Designing a minibinder against bacterial adenylyl-sulfate kinase

The target is a bacterial adenylyl-sulfate kinase, an enzyme that phosphorylates activated sulfate.

Target sequence: MKRASIFWFTGLSGAGKTTIALGVRKALQQVGLSVAIFDGDDIRSRLHRDLGFSPEDIRLNNKLIAELCATEREYYDVILVPIISPFDDSRRAARKLLAPDFYEIHCDARLDVVVSRDTKGLYDRAYSGALDNMIGVSPDTPYEKPLNPDLRIDTSAMPVQGAVDLMRHFVSSKTKLEDNEKV

The site is mostly helical. Target I43, L47, L64 and L68 form a hydrophobic patch, bordered by R46, D50, D57, K63 and E67. From there the surface continues past T71, E72 and E74 to Y75, with M1 and Y76 on nearby loops.

The starting design is a 64-residue minibinder: MSEEERERKRRFAILQADKIIEEIERLVEMLKSGKYSDEEAKSKYLLIVLMASVLVDYVRDYLS

Folding the sequences together gives this model.
Amino acid sequence: MKRASIFWFTGLSGAGKTTIALGVRKALQQVGLSVAIFDGDDIRSRLHRDLGFSPEDIRLNNKLIAELCATEREYYDVILVPIISPFDDSRRAARKLLAPDFYEIHCDARLDVVVSRDTKGLYDRAYSGALDNMIGVSPDTPYEKPLNPDLRIDTSAMPVQGAVDLMRHFVSSKTKLEDNEKV
Amino acid sequence: MSEEERERKRRFAILQADKIIEEIERLVEMLKSGKYSDEEAKSKYLLIVLMASVLVDYVRDYLS
């Protein structure tokens, strides 16, 4: 049985979390590791009729993903969780459930940078009033920056491949491989 | 897909189904106790739905 190390992302929409997770999975799969990605948009789409975007639903989504990690972790070497995870209490609850081998990854991008990039069109919809509960924009859903993340990636200040390489090295350093069989 | 890979995927699907059965049993125990909030019940059944959705992905990949 495997026991995956869990890499729990946090950061604003548009901070590069999914892109980093995909690049890391590709690199680790090339060296034979089994890697799962539990993407927040994908999880929400599976539960769409029962889960909205209120603060309560955001907390519930985070709780469900943490519980999924607990059940799936024996099948993978690594689980990457590219989600916003805006609330500190949700991140602390996930750590309590999944430690040891739980790592909080802050994809740190300034709000003005992600708004100007607006790669999914979500900020435009939020500021026009077409989208409610946009995290980091709506007063009911503030983004609470982590105080002591296990890794901080400044995604405003580096190329995407640099962020992928940084994360890949971190993941490799925290993942127990059966072998360092350099004889 | 090789016969060995197909068998490995079948075994993983069985393991996933067993975990879903365990969570359903925990839901039944919770309901029988009468000691739960609406939020606790919702959280439990949504976890079961999510796990079942993941199981379907495993099975779909090899049944084609």

Its second helix lies along the hydrophobic patch, and its first reaches the area around target Y75. All structures and binding outcomes here are computed predictions, and none has been measured. Each design is made from the best design so far and compared with it, and mutations always refer to the binder.

1. L50→N causes a large decrease in predicted affinity. Binder L50, on the second helix, packs against target I43, R46, L64 and L68, whereas the asparagine variant has no reliably placed complex. The likely cost is that a small polar amide cannot replace leucine's nonpolar contact and has to shed water to enter the patch. The starting design is kept.

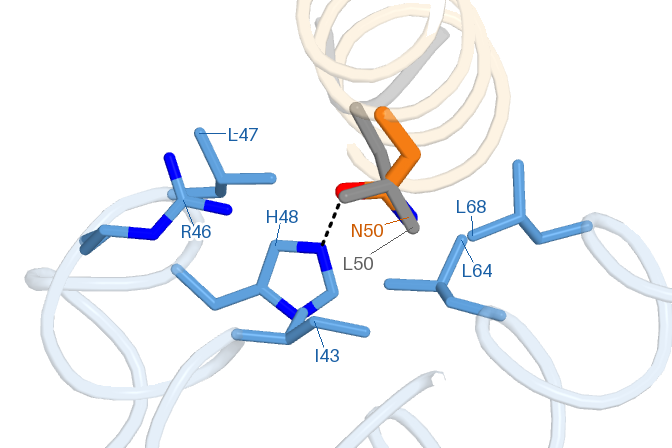
L50→N is shown near target I43, R46, L64 and L68, with the old side chain in gray, the new one in orange and target residues in blue. Dashes in these pictures mark polar contacts in a single prediction; the description keeps to bonds found in a majority of the models.

2. L15→M leaves computed binding about the same. On the first helix, methionine rests against target Y75 as leucine does, so one flexible hydrophobe seems to serve as well as another. Elsewhere, binder Y45 gains a hydrogen bond to target D50, while binder E39 comes near the like-charged target E56. The mutation is not carried forward.

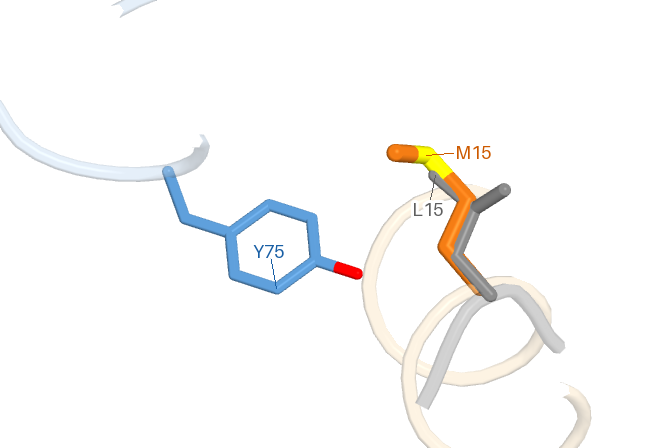
L15→M is shown beside target Y75.

3. L15→K / L55→F is predicted to be tolerated, with no clear gain. Binder K15 gives up leucine's packing on target Y75 and only grazes M1, E74 and Y75. Position 55, on the second helix, has no consistent target contact with either side chain. Neither position appears to contribute much, and the starting design stays.

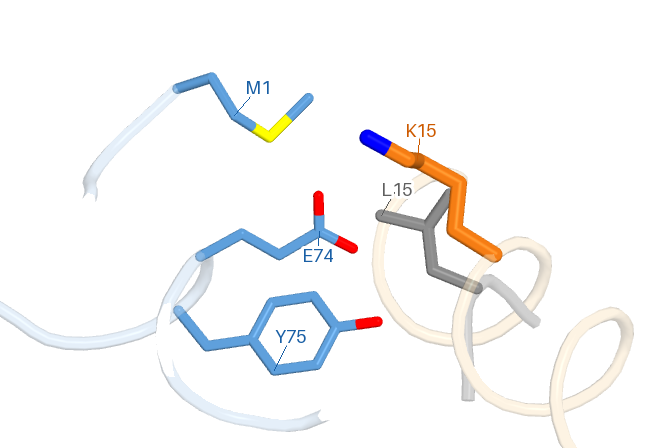
L15→K is shown with target M1, E74 and Y75.

4. With L46→W, predicted affinity decreases. Binder L46 sits on the second helix against target D50 and L64. The tryptophan variant cannot be positioned with confidence, so there are no new contacts to interpret. The large, rigid indole may simply not fit a space that suits leucine, and the mutation is dropped.

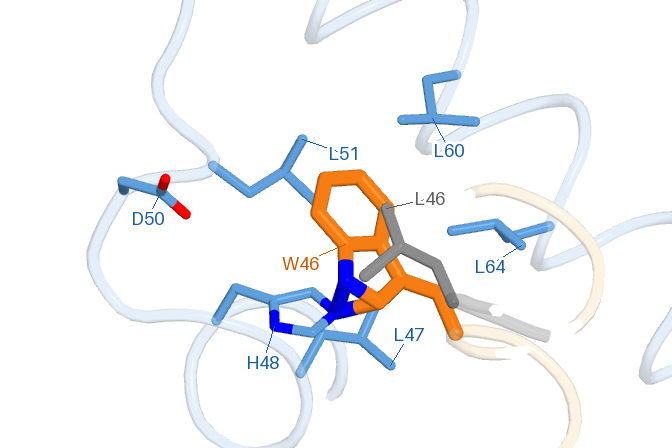
L46→W is shown among target L47, D50, L51, L60 and L64.

5. K42→R / L46→V is predicted to be severely damaging. In the starting design, binder K42 on the second helix hydrogen-bonds to the backbone of target D50 and lies against L60, close to where binder L46 meets D50 and L64. The variant has no dependable binding orientation. Arginine keeps the charge but changes its geometry, and valine shortens the hydrophobic reach, so either could contribute. Both are discarded.

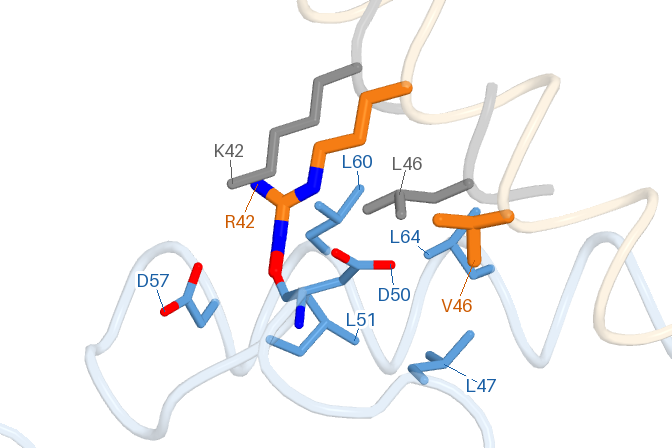
K42→R and L46→V are shown near target D50, D57, L60 and L64.

6. Q16→R / L47→Y sends computed binding up sharply. On the first helix, binder R16 replaces glutamine's hydrogen bond to target E72 with a salt bridge and still packs on Y75. On the second, leucine at binder position 47 touches only target E67, whereas tyrosine spreads across L64, E67 and L68 and hydrogen-bonds to T71 and the E67 backbone. Binder F12 also meets target M1 and binder K42 pairs with target D57, although binder M51 loses contact with T71. Charge pairing and broader packing are both plausible causes, and their shares cannot be separated. This becomes the best design so far.

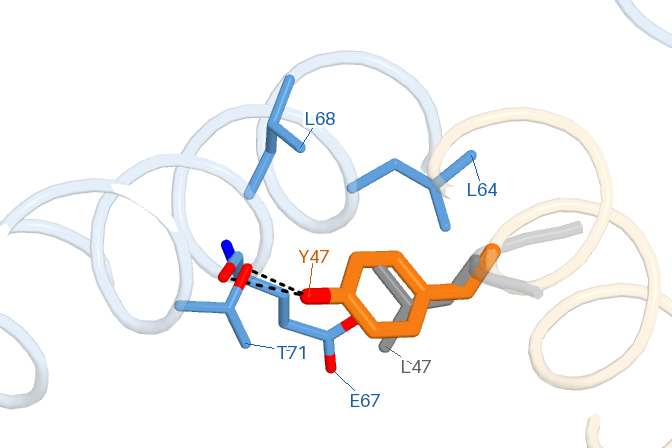
L47→Y is shown against target L64, E67, L68 and T71.

7. After K19→N / L50→V, computed binding goes down. Binder K19, on the first helix, forms a salt bridge with target E74 and a hydrogen bond to the T71 backbone; the shorter, neutral asparagine only brushes E74 and Y75. Binder V50 still packs on target I43 and L68 and picks up L47, but no longer reaches R46 or L64. Lost charge, lost reach or both may be responsible, and neither mutation is kept.

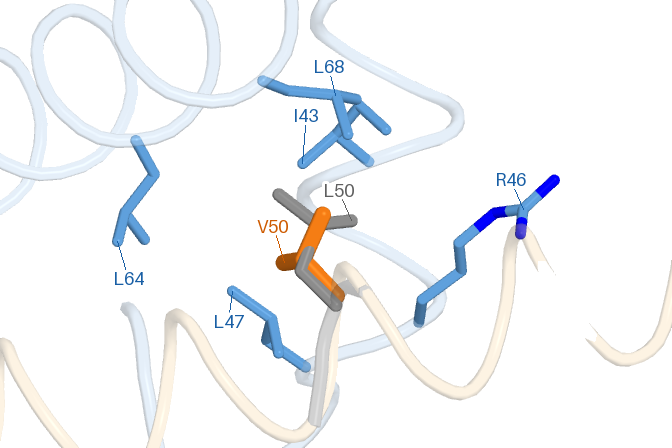
L50→V is shown with target I43, R46, L47, L64 and L68.

8. For V49→I / L50→F, predicted affinity decreases steeply. Binder I49, on the second helix, packs on target L47, which valine touches only lightly here. Binder F50 keeps target I43 and L64 but trades R46 and L68 for L47, L51 and I65. Binder S43 and S53 lose their hydrogen bonds to target K63 and R46, and binder D57 approaches the like-charged target D42. These shifts suggest that the helix is reseated, perhaps to accommodate the ring, so that new hydrophobic contacts come at the expense of polar ones. The pair is dropped.

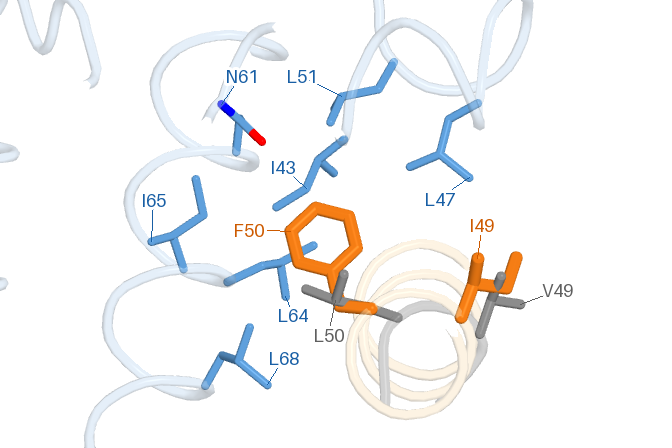
V49→I and L50→F are shown near target I43, L47, L51, L64, I65 and L68.

9. K19→L / Y47→T is predicted to be very damaging. Binder L19 cannot make lysine's polar bonds to target E74 and T71, and only skims T71 and Y75. Binder T47 hardly reaches target L64 and E67, giving up tyrosine's broad packing and hydrogen bonds. Binder L15 also comes away from target Y75. Both helices lose contact at once, so the decline cannot be assigned to one mutation, and neither is retained.

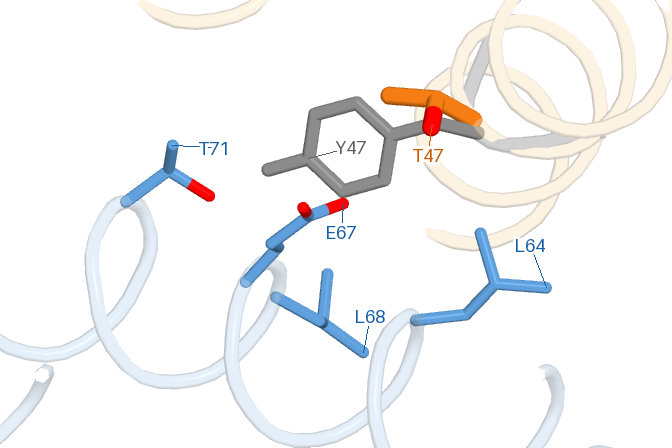
Y47→T is shown beside target L64, E67, L68 and T71.

10. Y47→L / L50→G lowers computed binding by a large margin. Leucine at binder position 47 again touches only target E67, and G50, with no side chain, makes only faint contact with L68. Binder L15 and L46 also lose their packing on target Y75 and D50, respectively. Together the mutations probably leave much of the hydrophobic patch uncovered. The best design so far is still design 6.

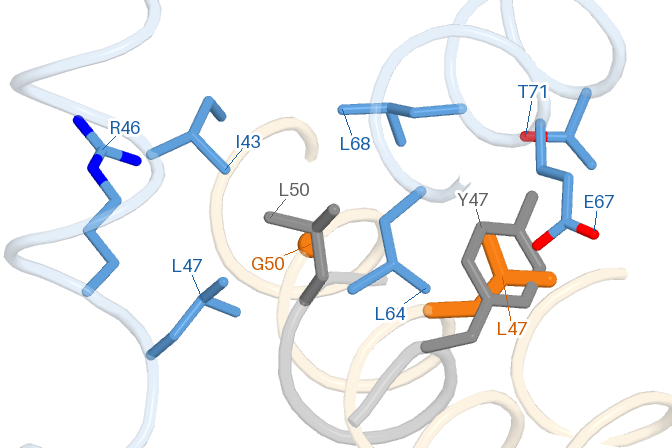
Y47→L and L50→G are shown with target I43, R46, L64, E67, L68 and T71.

11. With R16→K / L46→V, computed binding goes down. Binder K16 preserves the salt bridge to target E72 and the packing on Y75, and adds a hydrogen bond to Y76. Binder V46 keeps target L64 but loses L47 and D50. Along the same helix, binder S43 loses its bond to target K63 and binder L50 leaves L68, although V54 gains packing. The contacts point more toward valine, which also appears in design 5, but neither design tests it alone. Both mutations are set aside.

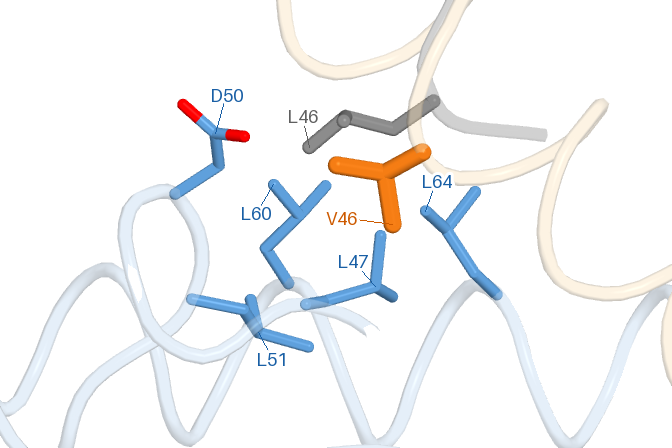
L46→V is shown near target L47, D50 and L64.

12. Y47→F is predicted to be advantageous. Binder F47 keeps the packing on target L64, E67 and L68, and now packs on T71 in place of hydrogen-bonding to it. Because only the hydroxyl is removed, tyrosine's hydrogen bonds appear dispensable; they may not repay the cost of taking that group out of water. The ring seems to be what this surface rewards. With R16 and F47, this is now the best design so far.

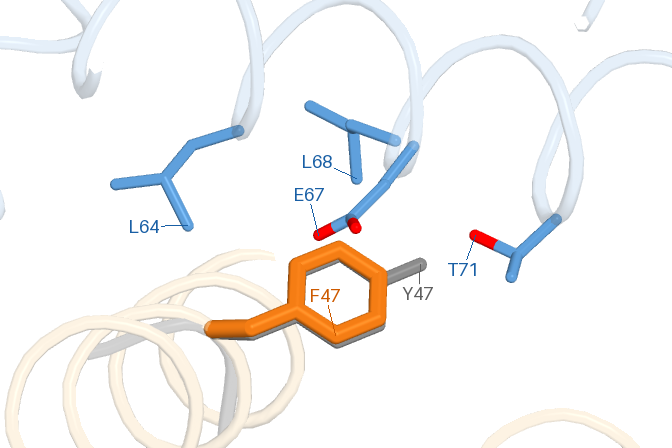
Y47→F is shown against target L64, E67, L68 and T71.

13. Predicted affinity decreases with R16→P. Binder P16 still touches target Y75 but loses the salt bridge and packing with E72. Binder Y58 picks up a hydrogen bond to E72 and binder F12 shifts from target M1 to Y76, without making up the difference. Proline also lacks the backbone NH that a helix needs, so the loss could reflect distortion as well as missing charge. Arginine stays.

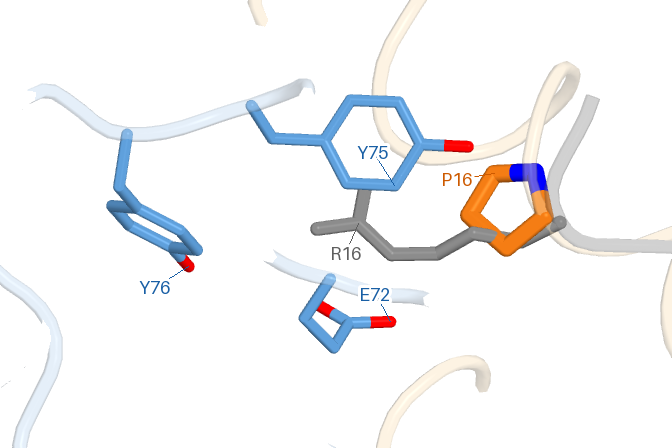
R16→P is shown with target E72, Y75 and Y76.

14. L15→K makes little difference to predicted affinity. Binder K15 exchanges leucine's packing on target Y75 for packing and a salt bridge with E74. An exposed salt bridge often adds little because water solvates both partners well, which would fit the other neutral outcomes at this position. Leucine is retained.

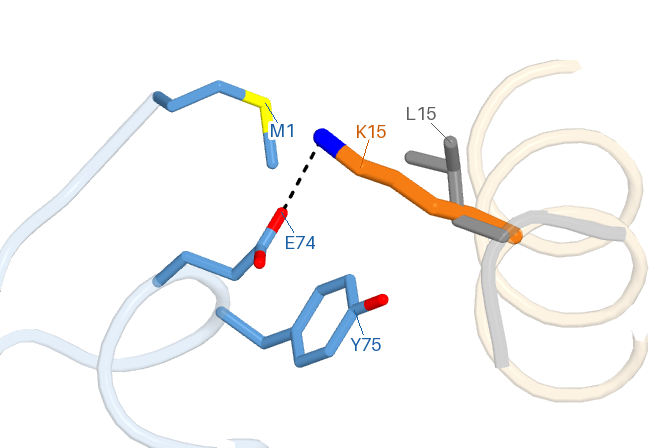
L15→K is shown near target M1, E74 and Y75.

15. F12→H / V49→I is predicted to be tolerated, with no real change. Histidine, on the binder's first helix, packs on target M1 and Y75 as phenylalanine does, and isoleucine matches valine's contact with target L47. This makes F50 the likelier cause of the loss in design 8, although the surrounding sequence differs. Neither mutation is adopted.

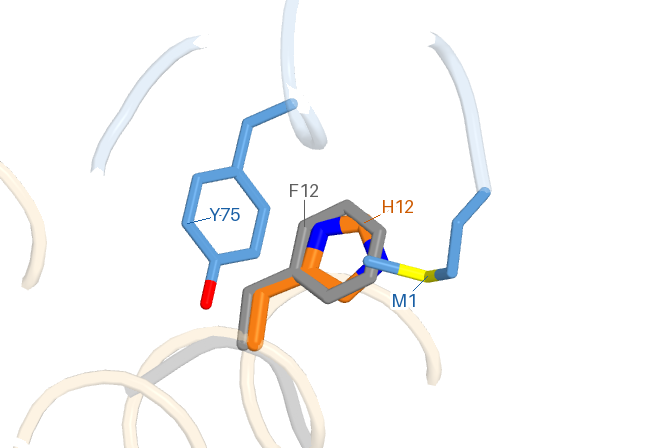
F12→H is shown beside target M1 and Y75.

16. F12→H alone leaves computed binding essentially unchanged. Binder H12 packs on target Y75 but here misses M1, while binder L46 gains contact with target L51. The M1 contact therefore seems optional, and a smaller, more polar ring appears adequate at this edge. The mutation is not kept.

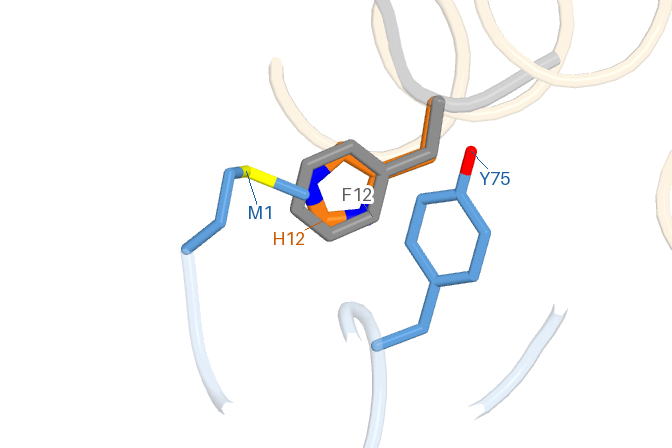
F12→H is shown on its own with target M1 and Y75.

The best design overall is design 12, which differs from the start by Q16→R / L47→F. Its predicted affinity is much higher than the start's, and its interface is modelled with confidence.

Final sequence: MSEEERERKRRFAILRADKIIEEIERLVEMLKSGKYSDEEAKSKYLFIVLMASVLVDYVRDYLS

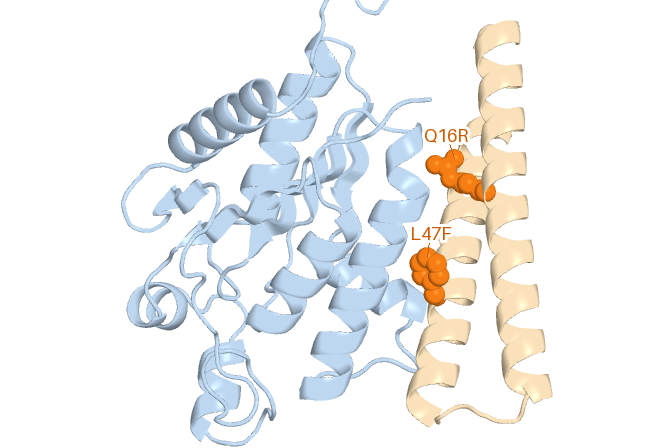
The whole final complex is shown with the target in pale blue, the binder in pale orange and the side chains that differ from the start as orange spheres.

Against this target, the predictions favor a closely fitted hydrophobic face on the binder's second helix. They favor leucine at binder position 50, over target I43, L64 and L68, and leucine at 46, against target D50 and L64. Every replacement at either position, smaller or larger, belongs to a design with lower predicted affinity, although only L50→N and L46→W are tested alone. At binder position 47 they favor an aromatic ring spanning target L64, E67, L68 and T71, with phenylalanine ahead of tyrosine.

Around this core, the predictions favor complementary charges: binder R16 for target E72, binder K19 for target E74, and binder K42 for target D57 and the D50 backbone. The evidence for K19 and K42 comes only from paired mutations. Binder S43 bonds to target K63, and binder S53 and D57 engage target R46; these contacts are worth preserving, though they are not tested directly. Binder positions 12, 15, 49 and 55 accept the substitutions tried without a predicted gain. The changes to avoid are polar, undersized or bulky side chains at 46 and 50, loss of the ring at 47, proline at 16 and, more tentatively, removal of the positive charge at 19.